Side-chain recognition between a minibinder and a DUF6584 protein

The target was a protein of the DUF6584 family from Kitasatospora, and the sequence used may represent a single domain of it. Its site combined helices rich in arginine, scattered hydrophobic side chains and a long loop near the C-terminus.

Target sequence: MSIESTLAEIDSDLREGRHGLARRRLRGLVSSFPTDLTIRRRFADAHRAAGSAPDEAGRWGYLSEDLRSHEFRKFGRRFPDPARRLALLLWPDPAHNPPSTRTARRRLAILYRHATGADPDWPDHREDAAAAPVLSAYEFEPLDLRAGITPVRAEYWV

The starting design was a minibinder of 65 residues, folded into three helices that met the site mainly through the second.

Starting binder: MTEREKLARAFRALLRYAEGKGPIPKDLTDEELKDGFDLLRLYAQIKGIDIPDSVEEEVRRLIRR

Predicted complex (target, then binder):
């Protein structure tokens, strides 16, 4: 059975209100095609449609363009350990396996550095793989946008 | 270094806005705003802080999507 045919069946499941079946089938597709960002987006959408806790869409939609801020936040709050969050994405070999979109590459690279202390080895996407200056929060270094920029600390929010 | 510099500029501008230290520059593109805000969310997550809702609402207003 083709991916397109399976996705059409899942769309029918969702139209008929079979949210549990649709999610189970999508979870299987993520396992079979773990780097397919369209399947991951569909799975996050199925969690949204089912009224799942927002951290589920945060987990499965972590690499998706339409990730919502409260989903992102809830996933991070439920799993404060970045190594655990990286593992929960079930992305195969993140050190050598860049996602296909720039947004997904940057999010995965930042999480990977937060979890491991090192940048992933993506030769064709070195800018995305190298931690943005923002990841220097582990090193607590100032951003090098212009001379004299100081580090930002959490207390400024209060 | 142009793409990294654009990203860093967008991120820093949004951070300064969130700190109440200045407006969001008018010359940021929708893509730069999306990417910069995405970094701000990740930075806030690393620091264990929440971005104020008013900041997210303003960025969404500017992006037009």
């Amino acid at each position: 059975m083709s991916i397109e045919s399976t996705l059409a069946e899942i769309d029918s499941d969702l139209r008929e209100g079979r949210h549990g079946l649709a999610r189970r089938r999508l979870r299987g597709l993520v396992s079979s095609f773990p780097t397919d960002l369209t399947i991951r987006r569909r799975f996050a959408d199925a969690h949204r449609a089912a009224g799942s806790a927002p951290d589920e869409a945060g987990r499965w939609g972590y690499l998706s363009e339409d990730l919502r801020s409260h989903e992102f936040r809830k996933f991070g709050r439920r799993f404060p350990d970045p190594a655990r969050r990286l593992a929960l994405l079930l992305w195969p070999d993140p050190a050598h396996n860049p996602p296909s979109t720039r947004t997904a590459r940057r999010r995965l690279a930042i999480l990977y550095r937060h979890a491991t202390g090192a940048d992933p080895d993506w030769p064709d996407h070195r800018e995305d793989a190298a931690a943005a200056p923002v990841l220097s929060a582990y090193e607590f270094e100032p951003l090098d946008l212009r001379a004299g920029i100081t580090p930002v600390r959490a207390e400024y929010w209060v | 270094m142009t793409e990294r510099e654009k990203l860093a500029r967008a991120f820093r501008a949004l951070l300064r806005y969130a700190e109440g230290k200045g407006p969001i520059p008018k010359d940021l593109t929708d893509e730069e705003l999306k990417d910069g805000f995405d970094l701000l969310r990740l930075y806030a997550q690393i620091k264990g802080i929440d971005i104020p809702d008013s900041v997210e609402e303003e960025v969404r207003r500017l992006i037009r999507r």

None of these binders was made or assayed, and every structure and outcome described was computed. Each variant carried one swap in the binder and was compared with the template, the best design up to that point.

The first variant put lysine in place of Gln45, in the second helix, and gave a large predicted loss. The glutamine had rested against the target's Phe72, whereas the lysine variant could not be placed on the target with confidence. A positive charge was probably ill suited to an aromatic contact on a surface already rich in arginine. The starting design remained the template.

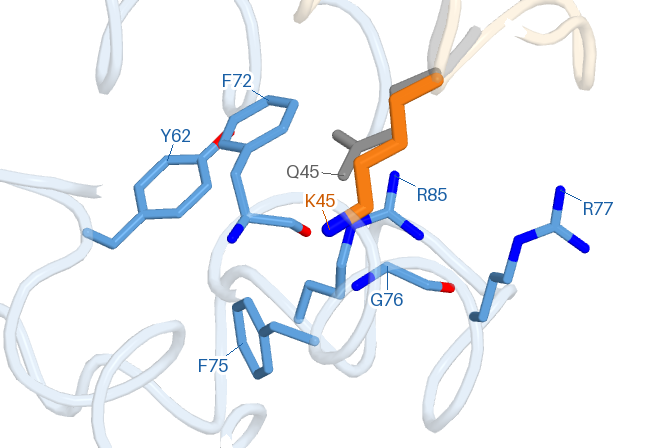
Lysine for Gln45, laid onto the earlier pose near target Phe72 and Arg85, with the old side chain gray, the new one orange and target residues blue. These views use one predicted model apiece and draw its polar contacts as dashes; the description keeps to bonds found in a majority of the models.

Glutamate in place of Asp38, also in the second helix, underperformed in silico and was not kept. The aspartate had lain against the target's Arg107 and formed a salt bridge with it. With glutamate, the model found no reliable arrangement of the complex. Since the charge was unchanged, the extra methylene group may have carried the carboxylate beyond its best position.

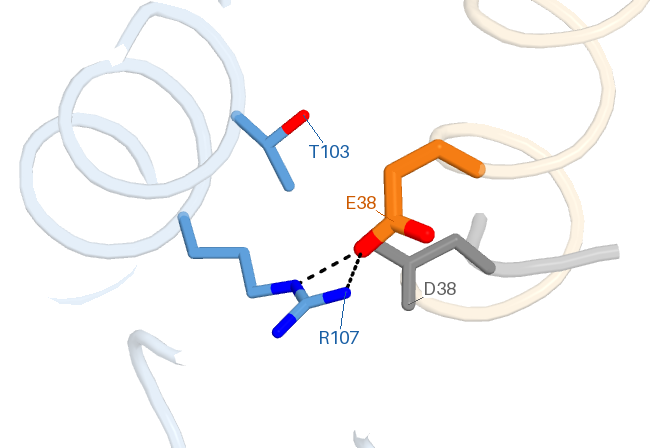
Glutamate for Asp38, with target Thr103 and Arg107.

With leucine in place of Arg60, in the third helix, the binder was predicted to bind more tightly, and this variant became the template. Neither side chain made lasting contact with the target, so the interface offered no direct explanation. Leucine may have steadied the binder's own fold, or the loss of a positive charge may have eased its approach to a basic site.

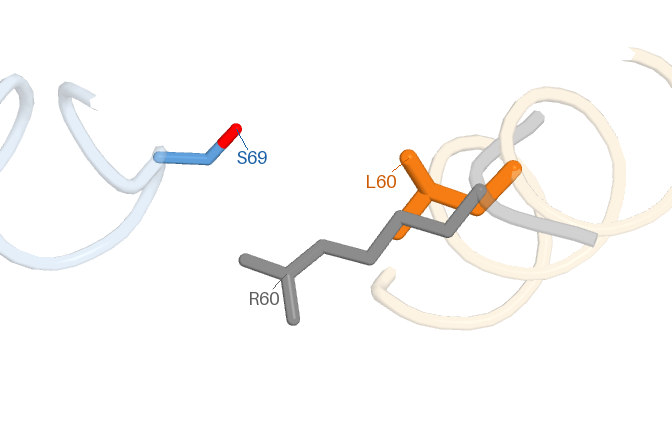
Leucine for Arg60, with target Ser69.

Aspartate in place of Glu31, early in the second helix, was inferior by the score and was set aside. The salt bridge to the target's Arg102 survived, and the shorter side chain also nestled against that arginine. Elsewhere the binder's Lys21 paired with target Asp144, while its Leu39 and Leu42 gained hydrophobic contacts. These additions did not explain the result, though aspartate's weaker preference for helices may have contributed.

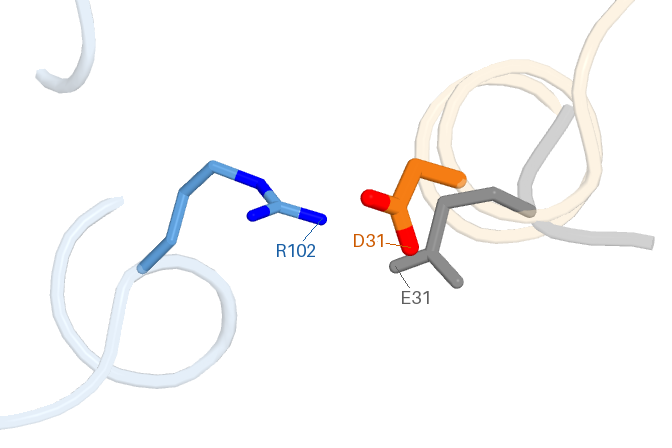
Aspartate for Glu31, with target Arg102.

Arginine in place of Leu15, in the first helix, was predicted to diminish binding. The leucine had no persistent partner on the target. The arginine reached the target's long loop, forming a salt bridge with Glu141, a hydrogen bond to the backbone of Pro142 and a contact with Leu143. However, the binder also shifted on the target, which suggested that these interactions came at a cost to the overall fit. Leu15 was retained.

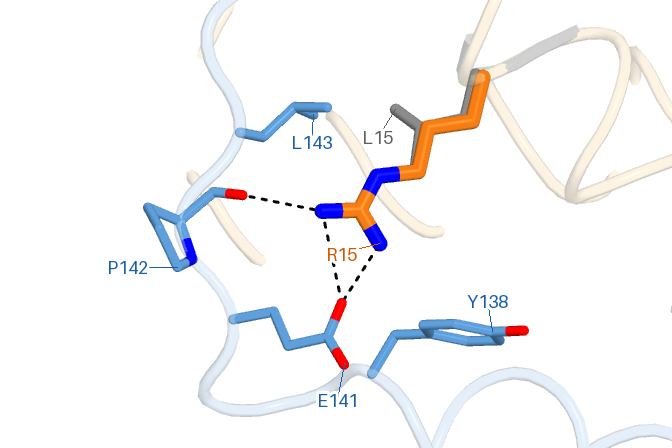
Arginine for Leu15, with the old binder laid onto the new pose beside target Glu141, Pro142 and Leu143.

The next variant, with arginine in place of Glu56 in the third helix, was far inferior by the score and was discarded. The glutamate had been hydrogen-bonded to the target's Ser69, and after the swap the binder's position became uncertain. Replacing a hydrogen-bond acceptor with a long, positively charged donor probably removed an anchor and added repulsion from the target's arginines.

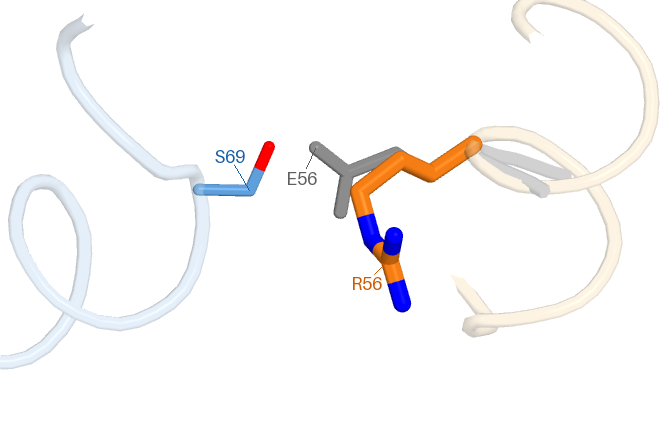
Arginine for Glu56, laid onto the earlier pose beside target Ser69.

Phenylalanine in place of Glu31 brought a predicted loss, leaving the template unchanged. The salt bridge with the target's Arg102 disappeared and the ring found no regular partner, although the binder's Ile49 gained a contact with target Leu145. Taken with the aspartate variant, this suggested that position 31 benefited from both the charge of glutamate and its length or helical preference.

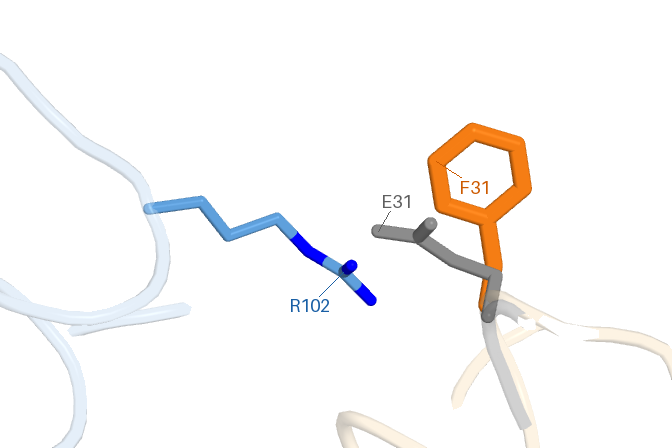
Phenylalanine for Glu31, with target Arg102.

Alanine in place of Arg4, near the start of the first helix, left predicted binding about the same and was not adopted. In the template the arginine only grazed the target's Glu127, and alanine lost even that. New contacts appeared elsewhere, including binder Leu15 with target Tyr138, without a net benefit. The long side chain seemed to contribute little.

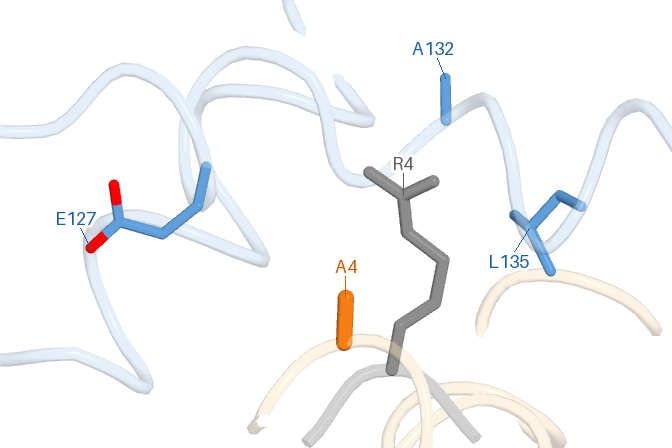
Alanine for Arg4, with target Glu127, Ala132 and Leu135.

With histidine in place of Ile46, late in the second helix, the binder was predicted to bind more weakly. Both residues lay against the target's His114, and the binder's Gln45 even gained a hydrogen bond to target Tyr62 and contacts with Gly76 and Arg85. The contacts thus gave no clear cause, although a rigid ring may have fitted less well than an aliphatic chain. Isoleucine stayed.

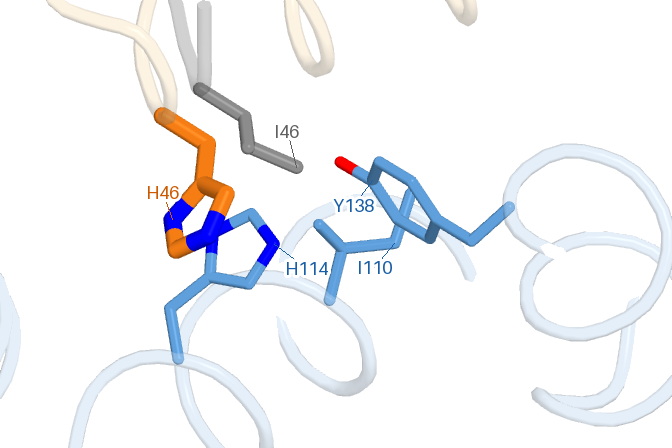
Histidine for Ile46, with target Ile110, His114 and Tyr138.

Glycine in place of Ala18, toward the end of the first helix, underperformed in silico and was dropped. Alanine had no consistent target contact in this template, and glycine merely brushed the target's Trp157. The cause may have lain within the binder, since glycine makes the backbone more flexible and tends to destabilize helices.

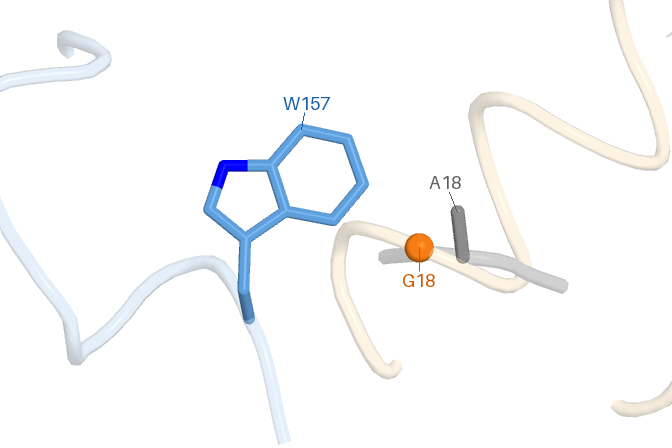
Glycine for Ala18, with target Trp157.

Arginine in place of Leu39, in the middle of the second helix, produced a large predicted loss and was rejected. The leucine had only lightly touched the target's Arg106 and Ile110, yet without it no dependable complex emerged. The swap probably forced a bulky positive group between a like charge and a hydrophobic surface. Light contact evidently did not mean that a position would accept any residue.

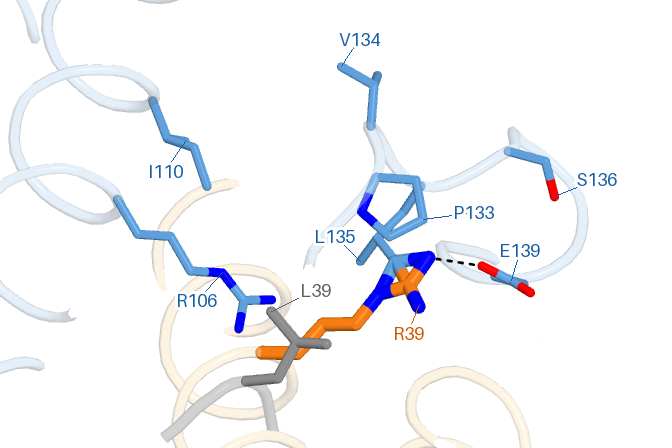
Arginine for Leu39, with target Arg106, Ile110, Val134 and Leu135.

Glutamine in place of Asp50, in the loop after the second helix, outperformed the template in silico and replaced it. The aspartate had formed salt bridges with the target's Arg73 and Arg77. Glutamine gave these up, but its backbone hydrogen-bonded to that of target Thr150. The binder's Arg4 also bonded to the backbone of target Ala130, and its Leu42 settled against Arg107. Exposed salt bridges are often worth little in water, and the neutral residue may have freed the binder's loop to pair with the target's.

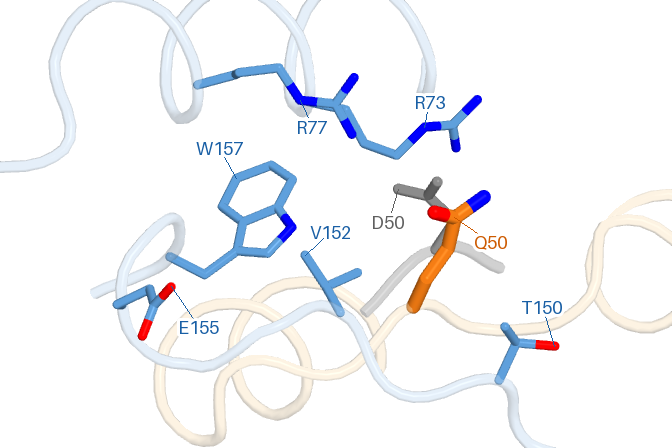
Glutamine for Asp50, with target Arg73, Arg77 and Thr150.

A predicted gain followed from methionine in place of Arg41, in the second helix. The arginine had hydrogen-bonded to the target's Ser69 and the backbone of Leu67 and had touched Phe72, but it also sat close to the positive charge of Arg107. Methionine lost the hydrogen bonds and lay against target Phe72 and Arg73. A flexible, nonpolar chain probably kept the useful packing while relieving the repulsion. This variant, which also carried Leu60 and Gln50, became the template.

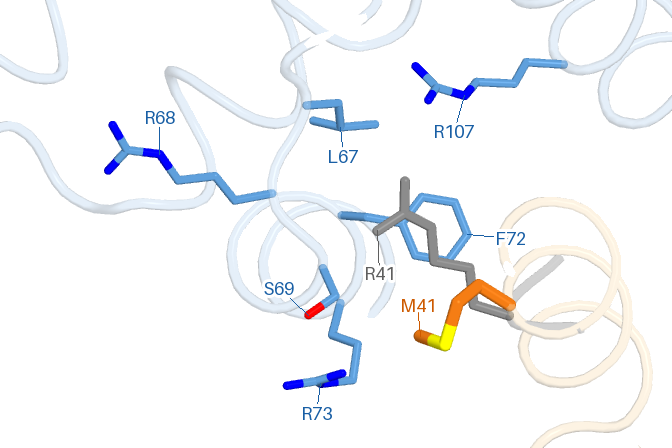
Methionine for Arg41, with target Ser69, Phe72, Arg73 and Arg107.

Arginine in place of Ile46 was level with the template by the score and was not carried forward. It kept the contact with the target's His114 and added a hydrogen bond to it. The binder's Glu56 gained a salt bridge with target Arg68, while its Gln45 lost touch with Arg85. Unlike histidine, arginine has a flexible aliphatic stem, which may have stood in for isoleucine.

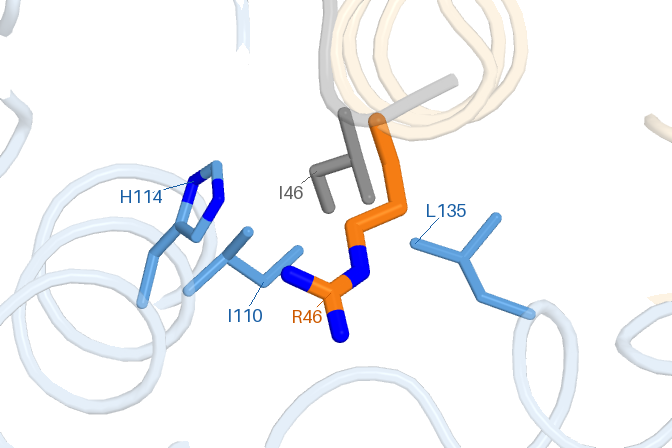
Arginine for Ile46, with target Ile110, His114 and Leu135.

Lysine in place of Arg4 made no appreciable difference to predicted binding, so arginine stayed. In this template Arg4 lay against the target's Glu127 and shared a backbone hydrogen bond with it, whereas lysine scarcely reached that residue. As with alanine, weakening this peripheral contact appeared to cost little.

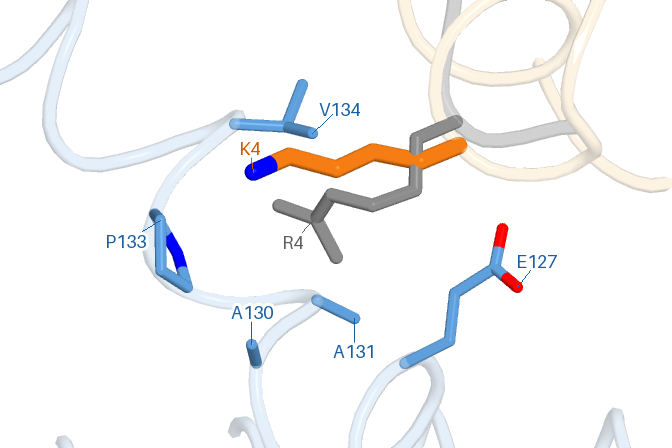
Lysine for Arg4, with target Glu127, Ala130 and Pro133.

Tyrosine in place of Leu7, in the first helix, was predicted to diminish binding and was not kept. Leucine had just skimmed the target's Arg106, while the larger ring pressed against both Arg106 and Ala130. The binder moved, gaining some contacts but losing the hydrogen bond of its Arg4 to target Glu127 and the packing of its Asp35 and Leu39 against Arg106 and Val134, respectively. The ring seemed to act as a wedge that displaced the second helix.

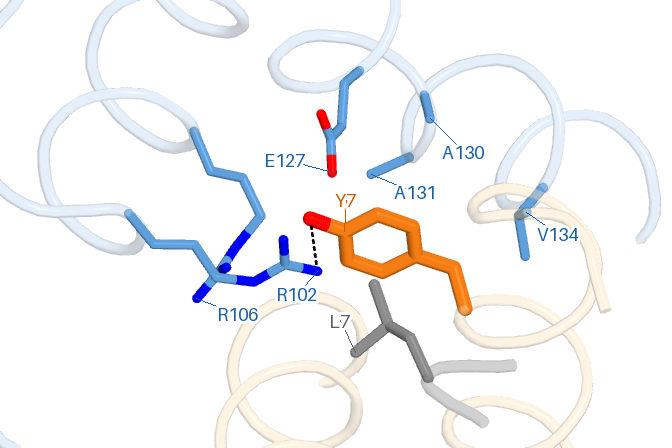
Tyrosine for Leu7, with target Arg106, Ala130 and Val134.

With lysine in place of Ile49, in the loop after the second helix, predicted binding was essentially unchanged, and the template stood. Isoleucine had touched the target's Leu143 and Ile149, and lysine kept only Leu143. The binder's Lys47 gained a hydrogen bond to the backbone of target Glu141, but its Gly48 lost a backbone bond with Val152. These and other small changes apparently balanced out.

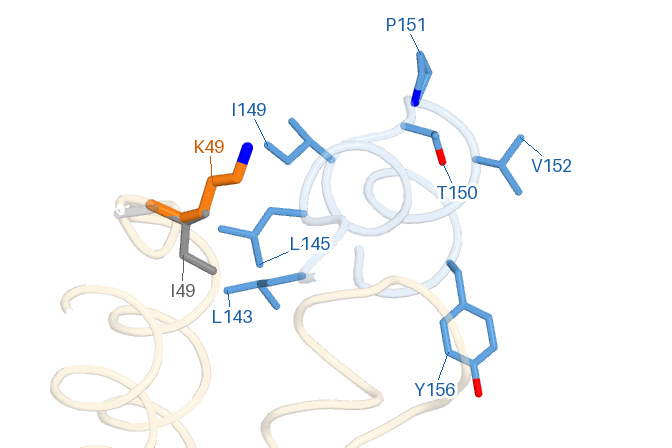
Lysine for Ile49, with target Leu143, Ile149 and Val152.

Lysine in place of Leu42, in the second helix, underperformed by a wide margin in silico and was discarded. The leucine had fitted among the target's Phe72, Arg107 and Ile110, and the model could not confidently locate the variant on the target. Burying an ammonium group there would be expected to cost both hydration and hydrophobic contact, with Arg107 adding repulsion.

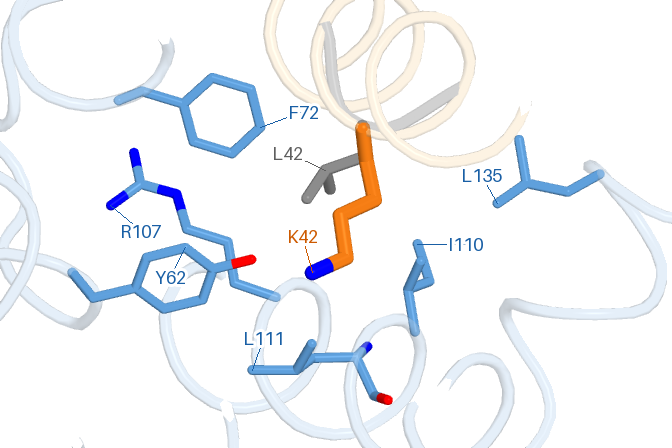
Lysine for Leu42, laid onto the earlier pose among target Phe72, Arg107 and Ile110.

Leucine in place of Ala18 was inferior by the score and was not adopted. In this template alanine sat against the target's Ile149, whereas leucine made only glancing contact with Ile149 and Arg146. Despite new contacts elsewhere, the binder's Gln45, Ile49 and Gln50 lost their packing against target Arg85, Ile149 and Arg73, respectively. Together with the glycine variant, this suggested a need for a residue that was both small and helix-forming.

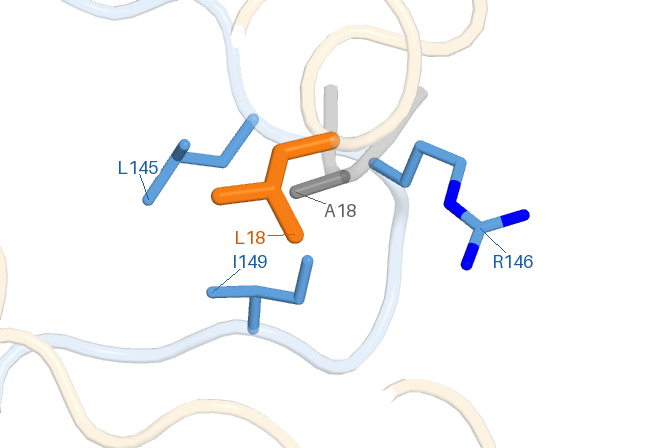
Leucine for Ala18, with target Leu145, Arg146 and Ile149.

The best design overall was therefore the template carrying Met41, Gln50 and Leu60. It was far superior to the starting design by the score, and its interface was predicted with confidence.

Final binder: MTEREKLARAFRALLRYAEGKGPIPKDLTDEELKDGFDLLMLYAQIKGIQIPDSVEEEVLRLIRR

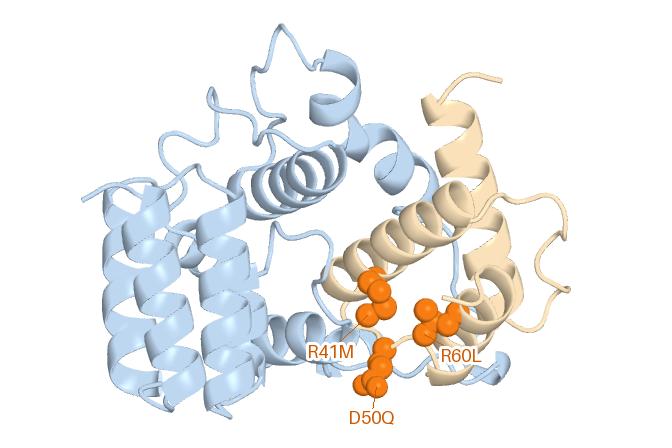
The final complex, with the target pale blue, the binder pale orange and the side chains that differ from the start shown as orange spheres.

For this target, the predictions favored an interface carried by a second helix with a largely nonpolar face. Binder Leu42 lay among target Phe72, Arg107 and Ile110, Leu39 met Val134 and Leu135, and Ile46 met His114. Uncharged Met41 and Gln45 covered target Phe72. The binder's Phe11, Arg12 and Tyr43 gathered around target Tyr138, although they were never varied.

Around this core, the predictions favored acids of the appropriate length: aspartate at binder position 38 for target Arg106 and Arg107, glutamate at 56 for Ser69, and glutamate at 31, even though its salt bridge to Arg102 was not a steady feature of the final model. They also favored neutral glutamine at 50, in a loop that paired with the target's backbone, alanine at 18, and leucine at 60, away from direct contact.

The main thing to avoid was positive charge facing the basic site, particularly at binder positions 39, 42, 45 and 56, and to a lesser degree at 41. It was tolerated at 4, 46 and 49. Bulkier residues at 7, 15 and 18, glycine at 18 and histidine at 46 were also disfavored. Preserving the fit of the whole binder appeared to matter more to predicted binding than adding individual contacts.